User: The target is inosine triphosphate pyrophosphatase: MTEARHQVNFITGNANKLSEVKAILEPAISVTNQSLDLVEIQGTLEEVTIDKCRRAAELVGGPVLVEDTCLCFDALQDLPGPYIKWFLGSIGHEGLNNMLLAYEDKGAKAVCTFGYSAGPGHEPILFQGITHGKIVPARGPSNFGWDPIFEYEGKTYAEMDKAEKNKISHRSRALAKLQEWFAKEMTA
The starting nanobody, numbered sequentially like the target, is: QVQLQESGGGLVQPGGSLRLSCAASGGIDRKDFLSWVRQAPGEGREWVSSISYSSRHIFYADSVKGRFTIARDNVKNTLYLLMDSLKSDDTAVYYCAKSTDSFEGDDFDHWGQGTQVTVSS

This is the structural model for those sequences.
């Protein structure tokens, strides 16, 4: 058993995200998971993820992986960004579209950032995936999340099946970078 | 730690009604949506409905619109699903779930153990 020597704790309660990370990292790296209620600071996308990762490493006392997802509107200088969860819960799909009524530019990006730390005192390493698209009135199967309002090349995320979305998603792109980095670490 | 406990499932005839409840505890945040998700035997999980903390933003899957009503009581920390005009296709285990902090579509980070709803003639 080599699990204790090559192990990472992915701070998530999301079974789908855990399964995706396991598919990439196992069997070479043993992936466990844990849910933590981490306070999110105000900051840039990177600053929020770095702080989350440092706090998680301190609480766990060992190697951790964290993830943060943002929806960024080009006309609003990347806002709502990491605060999308508060905006969606407060104003819904229509409210999010209404934020852009006065702007011709409906451009947006979905951003997934993984943060890895080897443990307390180890600076986080970030792996970021970005999908560029635009904000549209909700289309596709109804969903509470923002997938119905984020359009990539003529289809919203909600209009895609999972296989189609996974080929181009911000999370898939971030995972590819994470996989590449770990592969190099294991050959070193 | 968030804990979710469903109840109210049972056997019902087509056209009938059921009311599901989900007791929630352990720090549900004002930003969190609570949701119902169902899973029929041998199938993947299907999102059913979600409701914001204030109940001002409510979402339904197309398959249940007009038949199901979601509600929450923040004093009792309880989520409800009133299911009317039930069809055999509604047969499933129904789960109460909490949204992830990313608020991407079908991603949930806390789940109850589920309650069985069976619609058969």
């Amino acid at each position: 058993m080599t699990e204790a020597r090559h192990q990472v704790n992915f701070i998530t309660g999301n079974a789908n995200k855990l399964s995706e990370v396991k598919a990439i990292l196992e069997p070479a790296i043993s992936v466990t998971n844990q849910s933590l209620d981490l306070v999110e600071i105000q900051g840039t996308l990177e600053e929020v993820t770095i702080d989350k990762c440092r706090r998680a490493a301190e609480l766990v006392g060992g190697p951790v992986l964290v993830e943060d997802t943002c929806l960024c509107f080009d006309a609003l200088q990347d806002l709502p960004g990491p605060y999308i969860k508060w905006f969606l819960g407060s104003i819904g799909h229509e409210g999010l579209n209404n934020m852009l009524l006065a702007y011709e530019d409906k451009g947006a990006k979905a951003v997934c950032t993984f943060g890895y730390s080897a443990g307390p005192g180890h600076e986080p390493i970030l792996f970021q995936g970005i999908t560029h698209g635009k904000i549209v009135p909700a289309r596709g199967p109804s969903n509470f999340g923002w997938d119905p309002i984020f359009e990539y090349e003529g289809k919203t995320y909600a209009e895609m099946d999972k296989a189609e979305k996974n080929k181009i998603s911000h999370r898939s792109r971030a995972l590819a970078k994470l996989q590449e980095w770990f592969a190099k670490e294991m050959t070193a | 730690q968030v804990q979710l406990q469903e109840s109210g499932g049972g056997l019902v005839q087509p056209g009938g009604s059921l009311r599901l409840s989900c007791a929630a505890s352990g720090g549900i945040d004002r930003k969190d949506f609570l949701s119902w998700v169902r899973q029929a035997p041998g199938e993947g999980r299907e999102w059913v409905s979600s409701i914001s903390y204030s109940s001002r933003h409510i979402f339904y899957a197309d398959s249940v619109k007009g038949r199901f009503t979601i509600a929450r009581d923040n004093v009792k920390n309880t989520l409800y699903l009133l299911m009317d005009s039930l069809k055999s296709d509604d047969t499933a285990v129904y789960y109460c779930a909490k949204s992830t902090d990313s608020f991407e579509g079908d991603d949930f980070d806390h789940w109850g153990q589920g309650t069985q709803v069976t619609v058969s003639s």

Expert: All structures and outcomes here come from predictions rather than measurements.

User: What does Phe103 to Gly in the binder's CDR3 do?

Expert: Predicted affinity increases, and this design becomes the baseline. Phe103 rests against target Lys85 and Leu88 and forms a backbone hydrogen bond with Trp146. Glycine keeps only that bond, which suggests that the loop sits better without a side chain here.

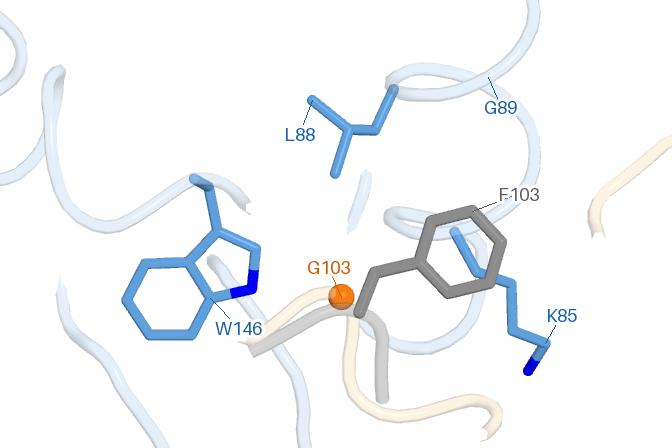
Phe103 to Gly, with the old side chain gray, the new residue orange, and target Lys85, Leu88 and Trp146 blue. These views use one predicted model apiece and draw its polar contacts as dashes; the text counts only contacts that most of the models share.

User: What about Thr100 to Gly together with Asp107 to Glu, both in CDR3?

Expert: This design is predicted to bind more tightly, so both mutations carry forward. Position 100 gives up its contact with target Asn14. Glu107 keeps aspartate's hydrogen bond to Asn14 and, being longer, reaches target Lys17 for a salt bridge. The backbone of binder Gly105 also gains a bond to target Asp147. Neither mutation can be credited alone.

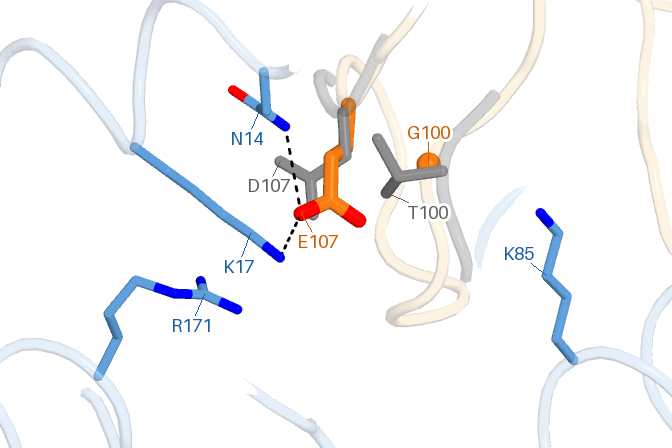
Thr100 to Gly and Asp107 to Glu, with target Asn14, Lys17, Lys85 and Arg171.

User: And Gly105 to Ser in the same loop?

Expert: Predicted affinity is about the same, and Gly105 stays. Serine retains the backbone bond to target Asp147, touches Asn143 and hydrogen bonds to the backbone of Gly145. The added contacts bring no evident benefit.

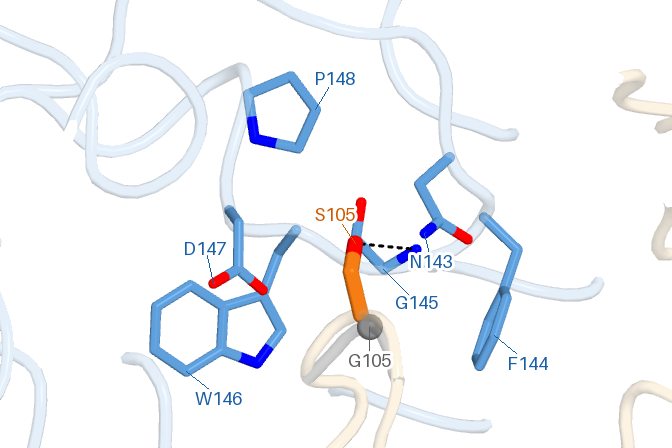
Gly105 to Ser beside target Asn143, Gly145 and Asp147.

User: How does Ser99 to Asn in CDR3 fare?

Expert: It is computed to be unfavorable and is dropped. Both residues lie against target Phe144, and Asn99 adds a backbone hydrogen bond to target Lys85. Other CDR3 residues gain bonds too, so the contacts do not explain the decline.

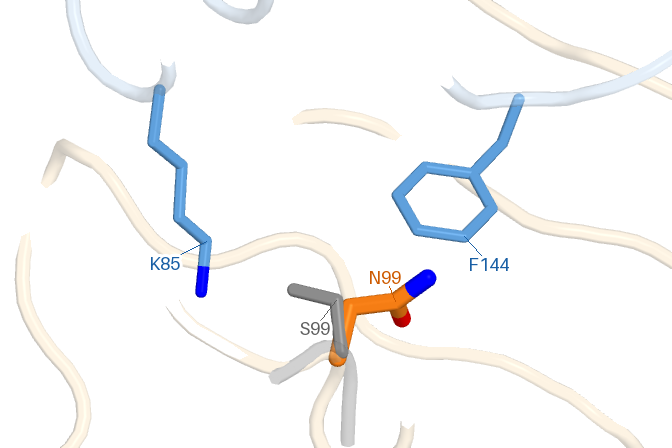
Ser99 to Asn near target Lys85 and Phe144.

User: What happens with Ser52 to Arg in CDR2?

Expert: Predicted affinity decreases sharply, so Ser52 stays. Serine only grazes target Gly89, whereas arginine presses against it and hydrogen bonds to its backbone and to Ser90. Binder His57 shifts its contacts and leaves target Gly92. The bulky, charged side chain may disturb how CDR2 sits on this helix.

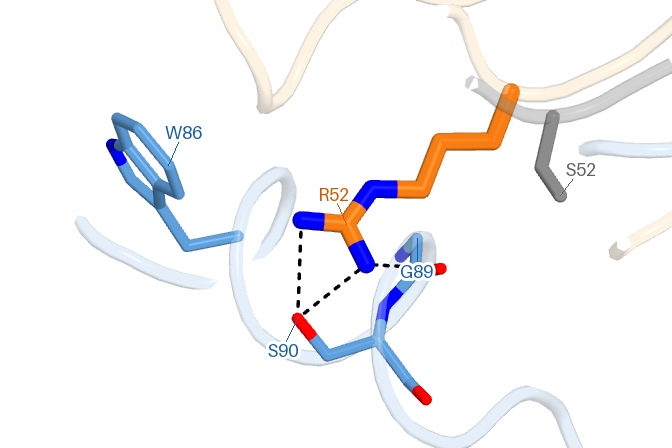
Ser52 to Arg with target Trp86, Gly89 and Ser90.

User: And Phe33 to Trp in CDR1?

Expert: The design is predicted to bind more weakly, leaving the baseline unchanged. Phenylalanine nestles against target Leu88, Gly89 and Phe144. Tryptophan trades Gly89 for Lys85, and binder Tyr60 loses its backbone bond to target Ser142. The larger ring may nudge the binder out of place.

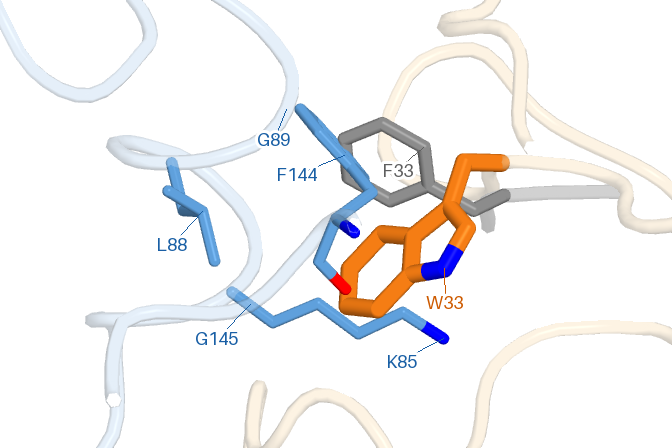
Phe33 to Trp among target Lys85, Leu88, Gly89 and Phe144.

User: What does Asp101 to Glu in CDR3 do?

Expert: Predicted affinity hardly moves, and Asp101 remains. Glutamate adds a salt bridge to target Lys85 but, like aspartate, sits near the negative charge of target Glu40, so any repulsion probably persists.

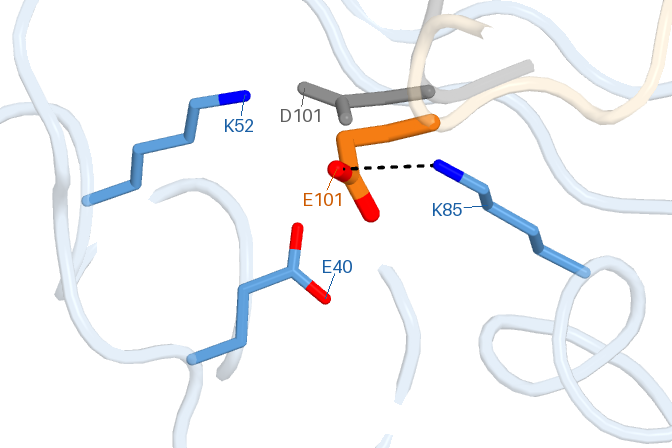
Asp101 to Glu near target Glu40, Lys52 and Lys85.

User: How about Phe33 to Met in CDR1 with Gly103 to Leu in CDR3?

Expert: Predicted affinity is far lower, and neither is kept. Methionine holds on to target Phe144 but loses the ring's contacts with Leu88 and Gly89. Leu103 keeps the backbone bond to target Trp146 and adds bulk against Lys85, Leu88 and Phe144. Lost aromatic packing, a crowded loop or both could be responsible.

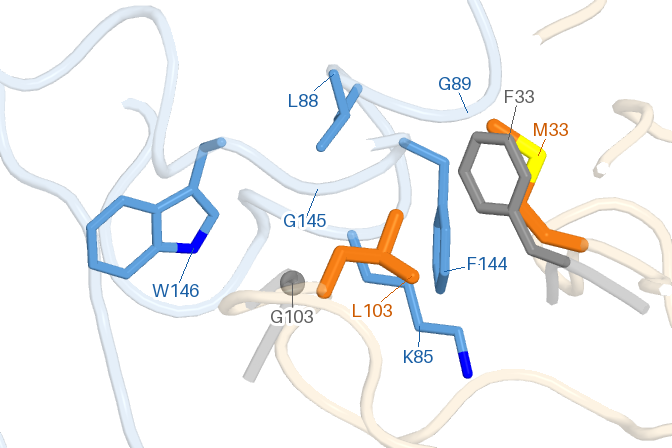
Phe33 to Met and Gly103 to Leu, with target Lys85, Leu88, Phe144 and Trp146.

User: And Phe59 to Thr in CDR2?

Expert: The mutation is computed to be unfavorable, so Phe59 stays. Its ring spans target His93, Asn143 and Phe144, while threonine reaches only Asn143. Binder Tyr60 also loses its bond to target Ser142. A small polar side chain seems unable to cover this partly aromatic surface.

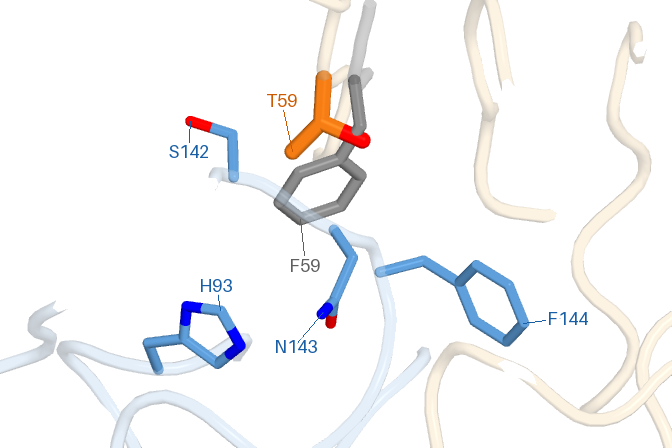
Phe59 to Thr beside target His93, Asn143 and Phe144.

User: What comes of Lys31 to Glu in CDR1?

Expert: Predicted affinity is essentially unchanged, and so the baseline stands. Either side chain leans on target Lys85 and Trp86, suggesting that the sign of the charge matters little here.

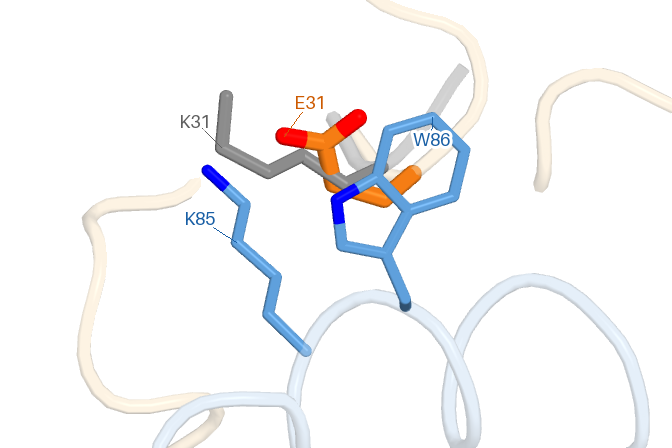
Lys31 to Glu next to target Lys85 and Trp86.

User: How does Glu104 to Asp in CDR3 compare?

Expert: Predicted affinity decreases, so Glu104 is retained. Glutamate lies against target Trp146 and forms salt bridges with Lys165 and Arg171. Aspartate loses these yet remains near the like-charged target Asp147, to which binder Gly105 no longer bonds. The shorter acid apparently cannot reach its positive partners.

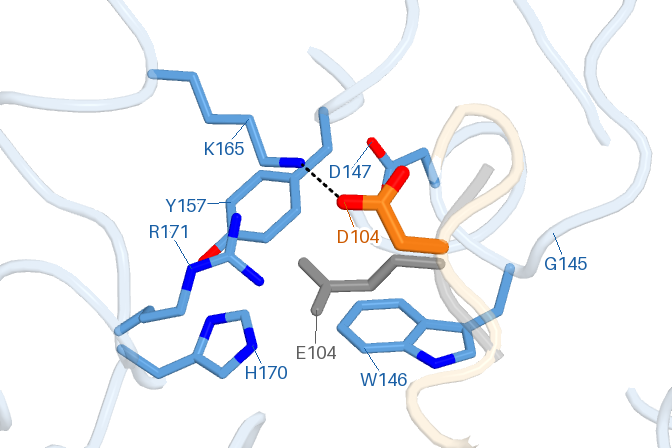
Glu104 to Asp with target Trp146, Asp147, Lys165 and Arg171.

User: And Asp101 to Asn?

Expert: It is computed to be roughly neutral and is not adopted. Asparagine removes the negative charge near target Glu40 and only brushes Glu40 and Lys85. That pairing of like charges therefore seems to cost little overall.

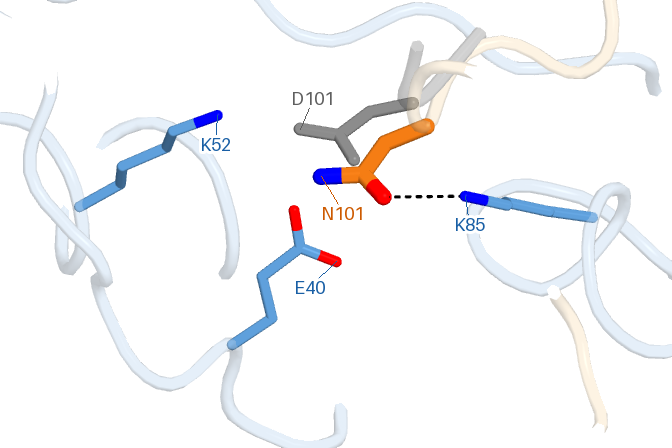
Asp101 to Asn near target Glu40, Lys52 and Lys85.

User: What about Lys31 to Gly?

Expert: Predicted affinity is higher, making this the new baseline. Glycine gives up most of lysine's contact with target Lys85 and Trp86, while binder Asp29 gains a salt bridge to Lys85. Removing the side chain may give CDR1 the room or flexibility to form that pair.

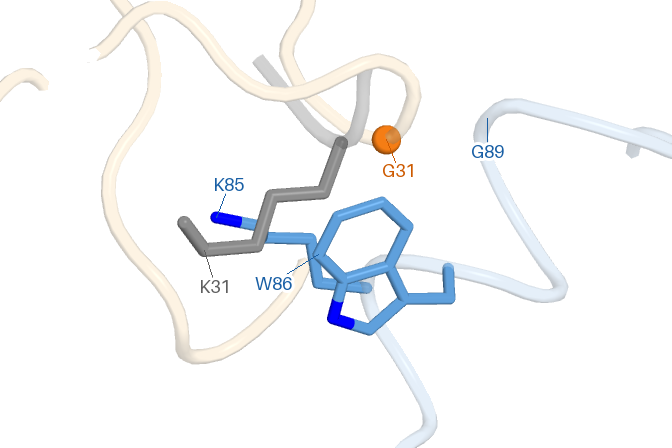
Lys31 to Gly beside target Lys85, Trp86 and Gly89.

User: From there, what does Gly31 to Leu do?

Expert: This design is predicted to bind more weakly, so Gly31 stays. Leucine restores packing against target Lys85 and Trp86, but binder Asp29 loses both its salt bridge to Lys85 and its contact with Trp86. A large side chain here appears to compete with Asp29.

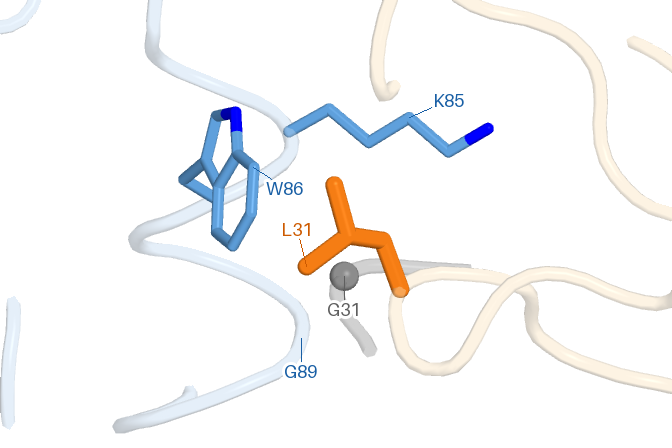
Gly31 to Leu with target Lys85, Trp86 and Gly89.

User: And Gly103 to Asp?

Expert: Predicted affinity is lower, and glycine is kept. Aspartate preserves the backbone bond to target Trp146 and touches Lys85 and Leu88, as phenylalanine does. Target Asp147 now bonds to the backbone of binder Glu104 instead of Gly105. With both acidic and aromatic residues trailing glycine, space or backbone flexibility probably matters most.

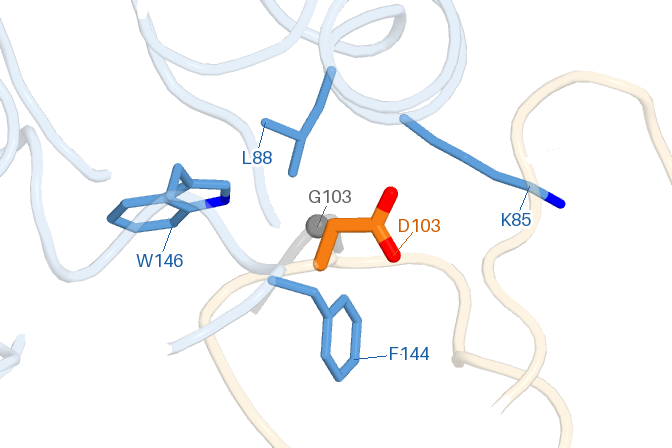
Gly103 to Asp among target Lys85, Leu88, Phe144 and Trp146.

User: What happens with Ser35 to Phe in the binder's CDR1?

Expert: It is computed to be strongly unfavorable and is set aside. Serine scarcely reaches target Phe144. Phenylalanine packs against it, but binder Ser50, Trp47 and Phe59 lose contact with target Phe144, Ser142 and His93, respectively. The ring probably crowds a site that is already filled.

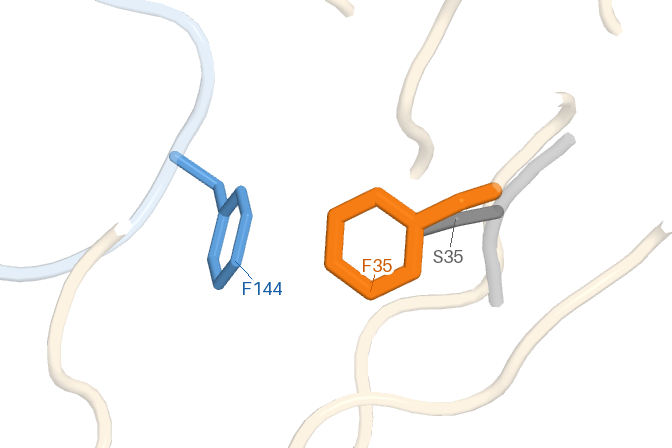
Binder Ser35 to Phe next to target Phe144.

User: Which design is best overall?

Expert: It combines Lys31 to Gly, Thr100 to Gly, Phe103 to Gly and Asp107 to Glu. It is predicted to bind far more tightly than the start, with a confidently modelled interface.

Its sequence is: QVQLQESGGGLVQPGGSLRLSCAASGGIDRGDFLSWVRQAPGEGREWVSSISYSSRHIFYADSVKGRFTIARDNVKNTLYLLMDSLKSDDTAVYYCAKSGDSGEGDEFDHWGQGTQVTVSS

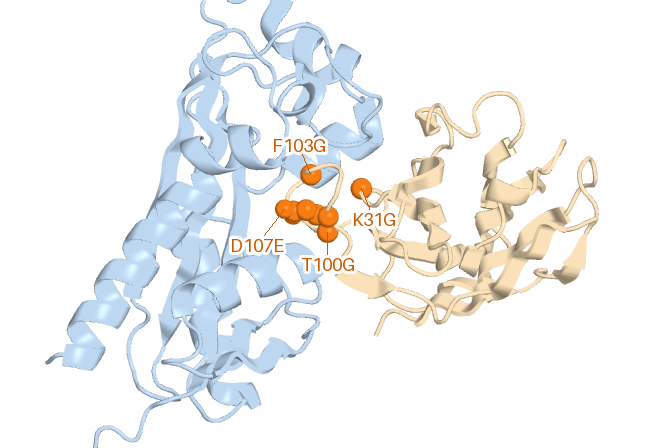
The final complex, with the target pale blue, the binder pale orange and the changed side chains as orange spheres.

User: What does this target want from a binder?

Expert: The predictions favor a snug enclosure of target Phe144, with phenylalanines at binder positions 33 and 59 and small serines at 35 and 99. Binder Ser50 and Phe108 also line it, though neither is varied. In CDR3, they favor acids with reach: Glu104 for target Lys165 and Arg171, and Glu107, tested only alongside Gly100, for target Lys17 and Arg171.

They also favor glycine at binder position 103, whose backbone pairs with target Trp146, and at 31, where it seems to let binder Asp29 meet target Lys85. Binder position 101 tolerates Asp, Glu or Asn, and 105 accepts Gly or Ser. They disfavor shortening Glu104, shrinking Phe59, or adding bulk at binder positions 31, 33, 35, 52, 99 and 103, even when the larger residue makes new contacts.